Scientist: The target is the flagellar protein FliJ from Gammaproteobacteria: MKQLNTLYKFELDKEQKASQALKAAELEYQQHQERLKNVSDYRLEYMKRLNQRSIEGIDSATFSHFHAFIAKLDNAAQQVRMAEHQAKALVETRKKQWLEQRRKIQAVELLRDKKLAALQLVANKQEQKMFDEIATQQFVRRRR

The starting minibinder is: MSRASRRARSQIRSTRRAIRRLRRRLRRGDLSPETRRAIRSDLDILELIVDVLLDFLAFVESS

The predicted pose of the binder on its target:
Amino acid sequence: MKQLNTLYKFELDKEQKASQALKAAELEYQQHQERLKNVSDYRLEYMKRLNQRSIEGIDSATFSHFHAFIAKLDNAAQQVRMAEHQAKALVETRKKQWLEQRRKIQAVELLRDKKLAALQLVANKQEQKMFDEIATQQFVRRRR
Amino acid sequence: MSRASRRARSQIRSTRRAIRRLRRRLRRGDLSPETRRAIRSDLDILELIVDVLLDFLAFVESS
Repeated sequence: MKQLNTLYKFELDKEQKASQALKAAELEYQQHQERLKNVSDYRLEYMKRLNQRSIEGIDSATFSHFHAFIAKLDNAAQQVRMAEHQAKALVETRKKQWLEQRRKIQAVELLRDKKLAALQLVANKQEQKMFDEIATQQFVRRRR
Repeated sequence: MSRASRRARSQIRSTRRAIRRLRRRLRRGDLSPETRRAIRSDLDILELIVDVLLDFLAFVESS
């Protein structure tokens, strides 16, 4: 029982560390998702405002800045997309590691429960044997 | 000041705070090579985002 409790604590510590790693990976993934949405929103807002100015007539300097801005923005979006993809893959890896650790904890719990049930069964048999021996001794004494 | 300008300014401030935090982590010096590489990659992205937001702000405020 002492060795099994030590194993349980060891596996629980590993599970908690795996859980913390998973949560960190999920937060990183969410951050990149949010950045990608923000970049897309600014691209849309910029395109709306440029189209409005184009209808009203724009100078060549404004039009030249459009191409430079869109190139920067699309480069930023691509870098965020790559980071998002890598973060999603990391989330999946951490989830598999966490689930594996949970299965190990469940196995240790099952073994502990089995040993406790076996110990209780032995204790119950020993108690019944003691009561049977007491009754037999009392019966023998009364015969004579 | 427009709603777009206020939002962009707020986002520039928060992104610059994140950049400062990551630069401080790099200076501590007890990071694994993999963690250091990840932080440098994230810094590149955040600095590019700030550059894009500054261009957007200038465009919005020029009209």

All structures and outcomes here are a model's predictions, plausible but unconfirmed by experiment.

What does A to K at position 18, in the binder's first helix, do?

Colleague: It ranks higher, so this design becomes the reference, the best so far on which further edits are made. Neither alanine nor lysine keeps a contact with the target, and binder L48 loses its packing against target N75. The contacts don't explain the gain.

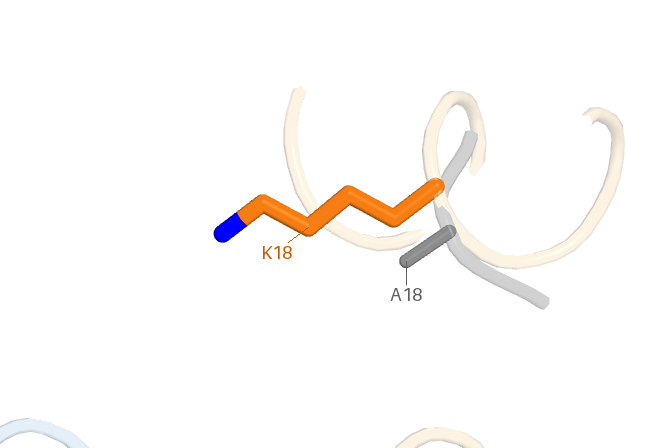
A to K at position 18, with the old side chain gray and the new one orange; target residues, blue in close-ups, are too distant to appear. These views use one predicted model apiece and draw its polar contacts as dashes; a bond that most other predictions lack is treated as absent in the text.

Scientist: What about A to T at position 8, in the first helix, together with D to W at position 51, in the second?

Colleague: The pair ranks far lower, and the model cannot place the binder reliably. Binder A8 grazed target Y42, while binder D51 formed a salt bridge with target K72. Threonine adds a branch and tryptophan replaces a charge with bulk, so either could be responsible.

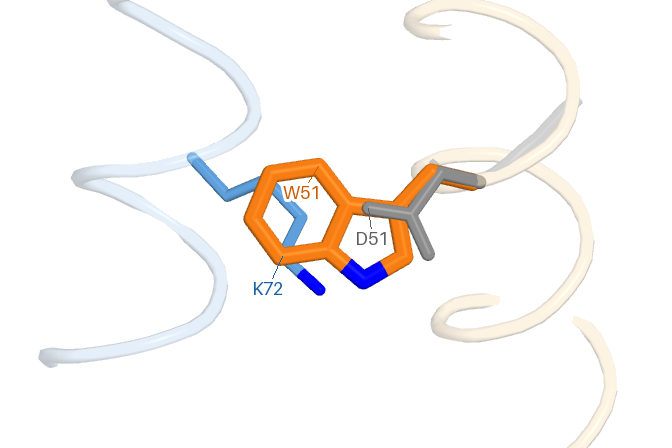
D to W at position 51, overlaid on the earlier design's pose beside target K72.

Scientist: And Q to D at position 11, in the first helix?

Colleague: That is computed to be highly favorable and joins K18 in the reference. Glutamine lay against target Y42 and hydrogen-bonded to it, and aspartate keeps just the bond. Meanwhile, binder R7 gains a hydrogen bond to target N38, and binder R7 and A8 both gain backbone hydrogen bonds with Y42. The shorter side chain may let this helix settle closer.

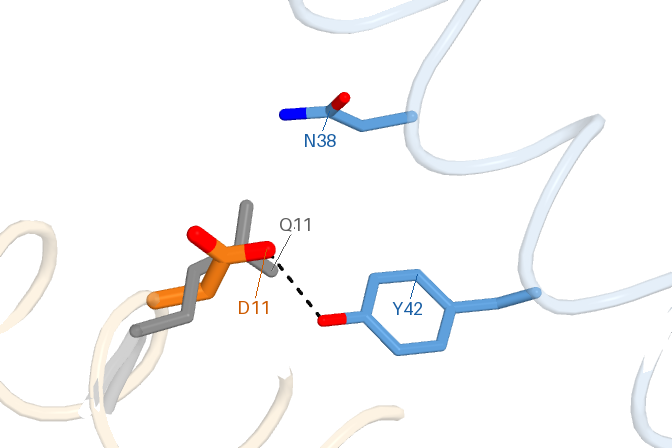
Q to D at position 11, with target N38 and Y42.

Scientist: How does A to V at position 8 fare?

Colleague: It underperforms badly in silico. Valine still touches target Y42 but loses alanine's backbone hydrogen bond to it. The neighboring binder R7 also loses its bonds to target N38, D41 and Y42. A branched side chain probably holds the helix away, which would fit the earlier threonine step too.

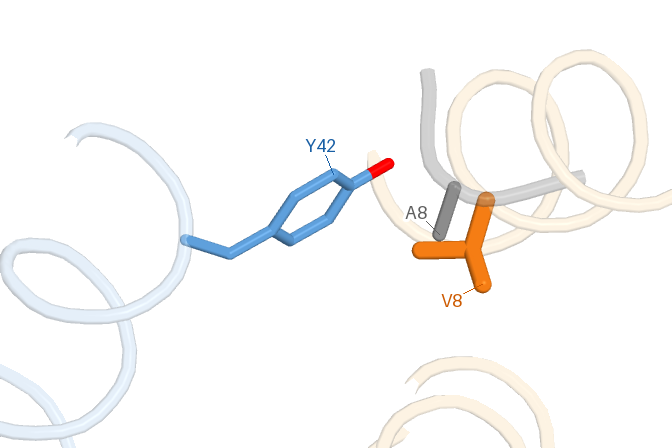
A to V at position 8, beside target Y42.

Scientist: What happens with L to F at position 53, in the second helix?

Colleague: The ranking is about the same, so the reference keeps leucine. Both side chains rest against target Y42, although binder R7 loses its backbone hydrogen bond to that tyrosine. Either hydrophobic residue seems able to fill the space.

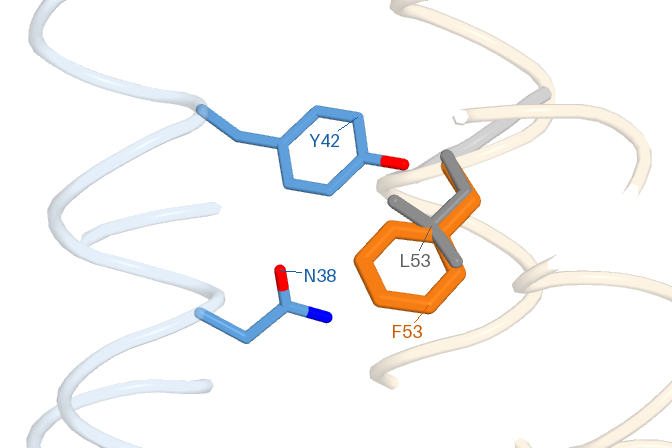
L to F at position 53, with target N38 and Y42.

Scientist: And F to W at position 56, a turn further along?

Colleague: By the model, that design is much less likely to bind. Phenylalanine sits among target Y42, E45, Y46 and F69, and tryptophan trades F69 for R49. Binder R7 loses its salt bridge to target D41, and both R7 and A8 lose their backbone bonds with target Y42. The larger ring appears to disturb the seating of the other helix.

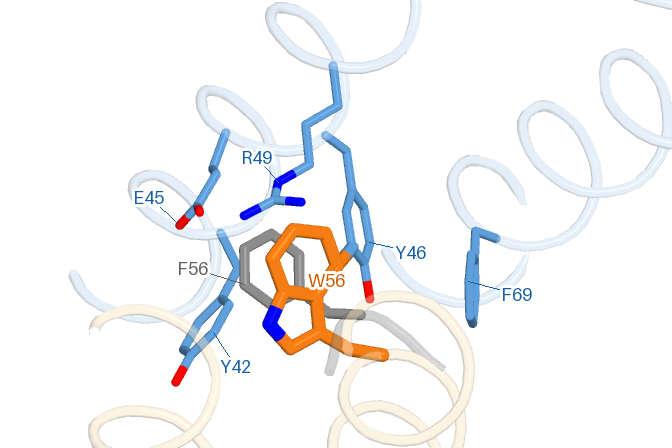
F to W at position 56, among target Y42, E45, Y46, R49 and F69.

Scientist: What does D to S at position 42, earlier in the second helix, do?

Colleague: It ranks lower. The binder's aspartate formed a salt bridge with target R35, whereas the short, neutral serine finds no lasting partner. Losing that charge pair is the likely cost.

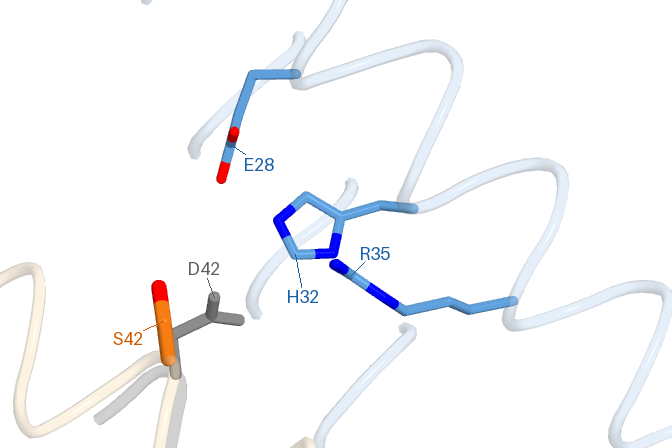
D to S at position 42, with target E28, H32 and R35.

Scientist: How about F to V at position 59, near the end of that helix?

Colleague: It is computed to be strongly unfavorable. Phenylalanine lay against target Y46, R49, L50 and R53, with a backbone hydrogen bond to R53. Valine touches only target Y46 and F66, and binder A8 stops packing against target Y42. Valine is probably too small to span this patch, where the long arginine side chains also offer packing surface.

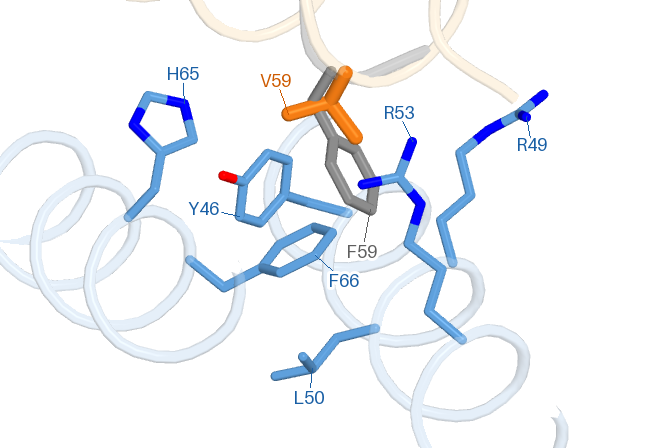
F to V at position 59, with target Y46, R49, L50, R53, H65 and F66.

Scientist: And F to Y at position 59?

Colleague: That also ranks far lower. Tyrosine retains packing with target Y46, R49 and R53 but loses L50 and the backbone bond. Binder S62 loses its hydrogen bond to target R53, and binder L48 comes away from target N75. The only addition is a hydroxyl, which suggests a site sensitive to extra length or polarity.

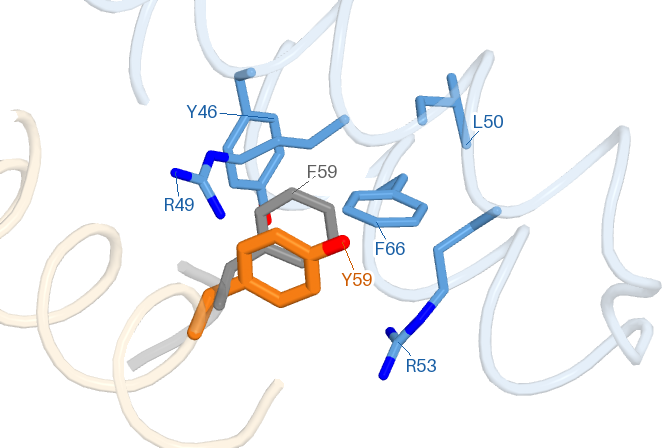
F to Y at position 59, with target Y46, R49, L50, R53 and F66.

Scientist: What comes of L to G at position 53?

Colleague: It underperforms severely in silico, with no dependable placement on the target. Glycine removes the side chain that met target Y42, and its flexibility tends to destabilize helices. Since phenylalanine is tolerated, the position seems to need hydrophobic bulk, helix support or both.

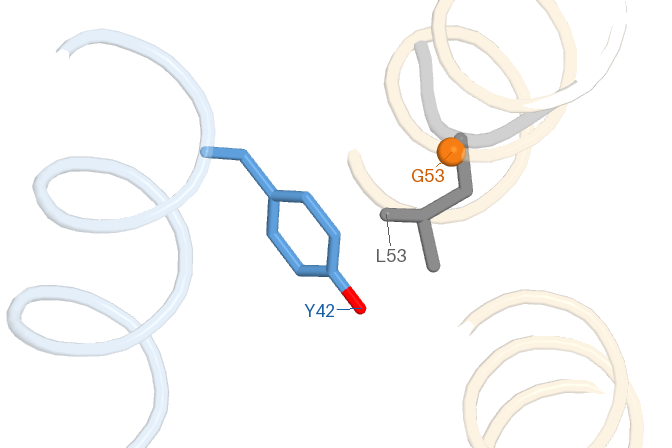
L to G at position 53, overlaid on the earlier design's pose beside target Y42.

Scientist: And A to P at position 4, near the start of the first helix?

Colleague: This step ranks lower. Both residues touch target E45, so the contacts offer no explanation. Proline lacks the amide hydrogen used in helical bonding and may distort this end of the helix.

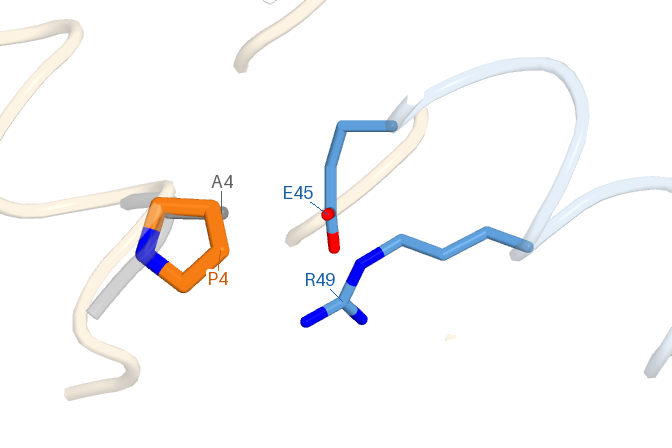
A to P at position 4, with target E45 and R49.

Scientist: What about R to F at position 7 with V to I at position 60, one in each helix?

Colleague: Together they make binding much less likely, by the model. Binder R7 bonded to target N38, D41 and Y42, while phenylalanine only brushes Y42. Isoleucine meets target R49 just as valine did. Elsewhere, binder A8 loses its backbone bond, binder D42 and L46 let go of target R35, and D42 ends up near the like-charged target E28. Removing the arginine looks the likelier cause, but the edits aren't tested separately.

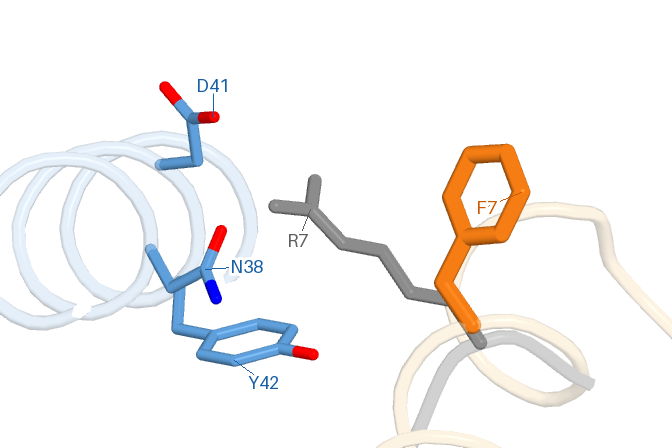
R to F at position 7, with target N38, D41 and Y42.

Scientist: How does A to I at position 4 do alongside F to Y at position 59?

Colleague: The combination ranks far lower, and no trustworthy arrangement of the complex emerges. In the reference, binder A4 touches target E45 and binder F59 covers the patch around target Y46. The tyrosine is already very unfavorable alone, so this says little about isoleucine.

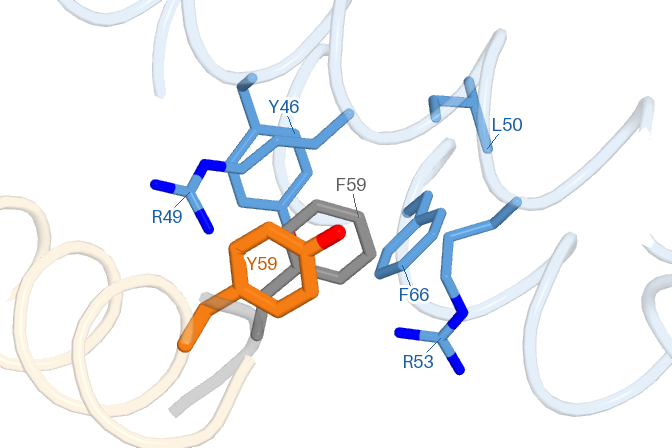
F to Y at position 59, with target Y46, R49, L50, R53 and F66 drawn.

Scientist: And T to Y at position 15, in the first helix, with D to E at position 55, in the second?

Colleague: This pair outperforms the reference in silico, and both edits carry forward. Threonine had no stable contact, whereas the longer tyrosine hydrogen-bonds to target N38. Glutamate preserves aspartate's packing against target F69 and its salt bridge with target K72. Binder D11 gains packing with target Y42, and binder I49 with target V39 and V80, while binder D51 leaves target K72 and binder L48 leaves target N75. The gains may outweigh those losses, but neither edit can be credited alone.

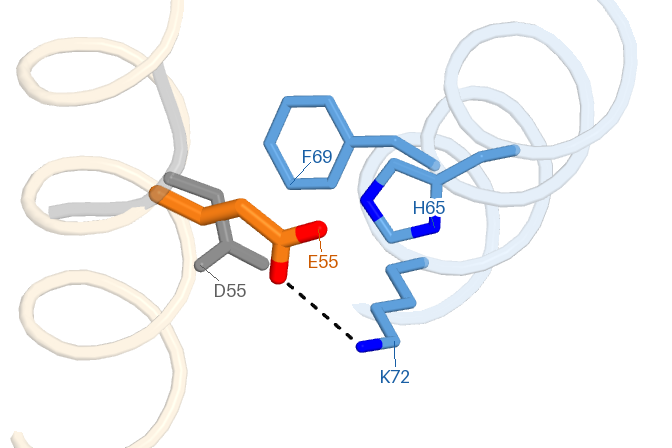
D to E at position 55, with target H65, F69 and K72.

Scientist: What does L to F at position 48, in the second helix, do?

Colleague: It is computed to be unfavorable. The ring keeps leucine's contacts with target A76 and Q79 and adds N75, and binder A4 picks up target E45. However, binder I49 loses target V80, and binder K18 comes near another positive charge, target R35. The added bulk may shift the binder into a poorer overall fit.

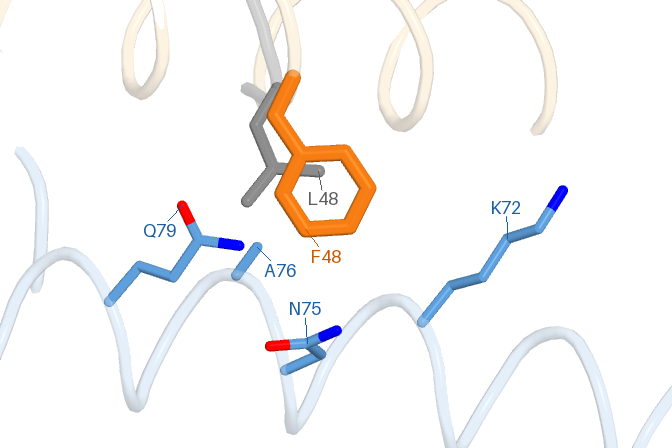
L to F at position 48, with target K72, N75, A76 and Q79.

Scientist: And S to Q at position 63, in the binder's tail?

Colleague: It ranks about level with the reference, so serine stays. The hydrogen bond moves from target R53 to target R49, and binder F59 loses its backbone bond to R53. The chain end may be flexible enough to use either arginine.

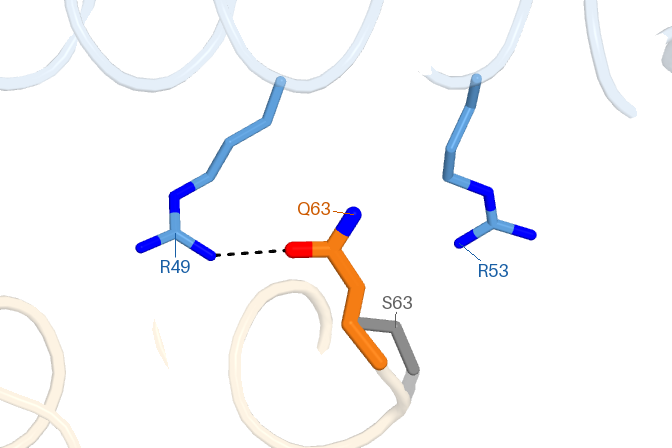
S to Q at position 63, with target R49 and R53.

Scientist: Which design is best overall?

Colleague: It is the one with A to K at position 18, Q to D at position 11, T to Y at position 15 and D to E at position 55. It ranks far higher than the start, and its interface is predicted with confidence.

Its sequence is: MSRASRRARSDIRSYRRKIRRLRRRLRRGDLSPETRRAIRSDLDILELIVDVLLEFLAFVESS

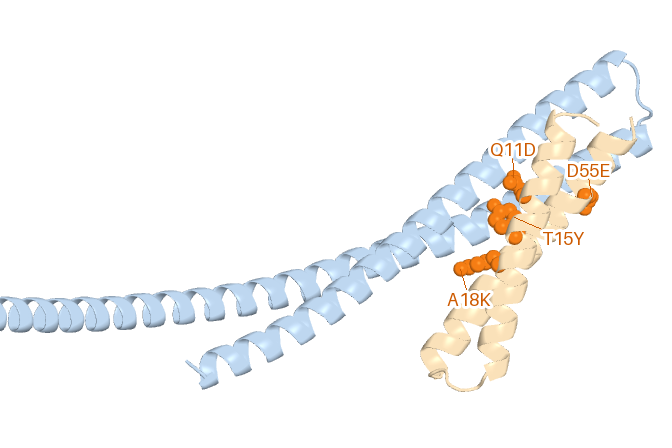
The whole final complex, with the target pale blue, the binder pale orange and the side chains that differ from the start as orange spheres.

Scientist: So what does this target want from a binder?

Colleague: The predictions favor a hydrophobic face on the binder's second helix, made of L46, L48, I49, V52, L53, F56, F59 and V60. Phenylalanine is preferred at 56 and 59, near target Y46, and leucine at 48, while 53 accepts either. Acidic residues at binder positions 42 and 55 pair with target R35 and K72, and a polar tail meets target R53.

On the first helix, they favor a polar network around target N38, D41 and Y42, with arginine at 7, a small alanine at 8 and aspartate at 11. Tyrosine at 15 fits this network, though it is only tested in a pair, and lysine at 18 is favored for no evident reason.

They argue against branching at 8, proline at 4, glycine at 53, losing the charge at 42, extra bulk at 48 or 56, and either a smaller side chain or an added hydroxyl at 59.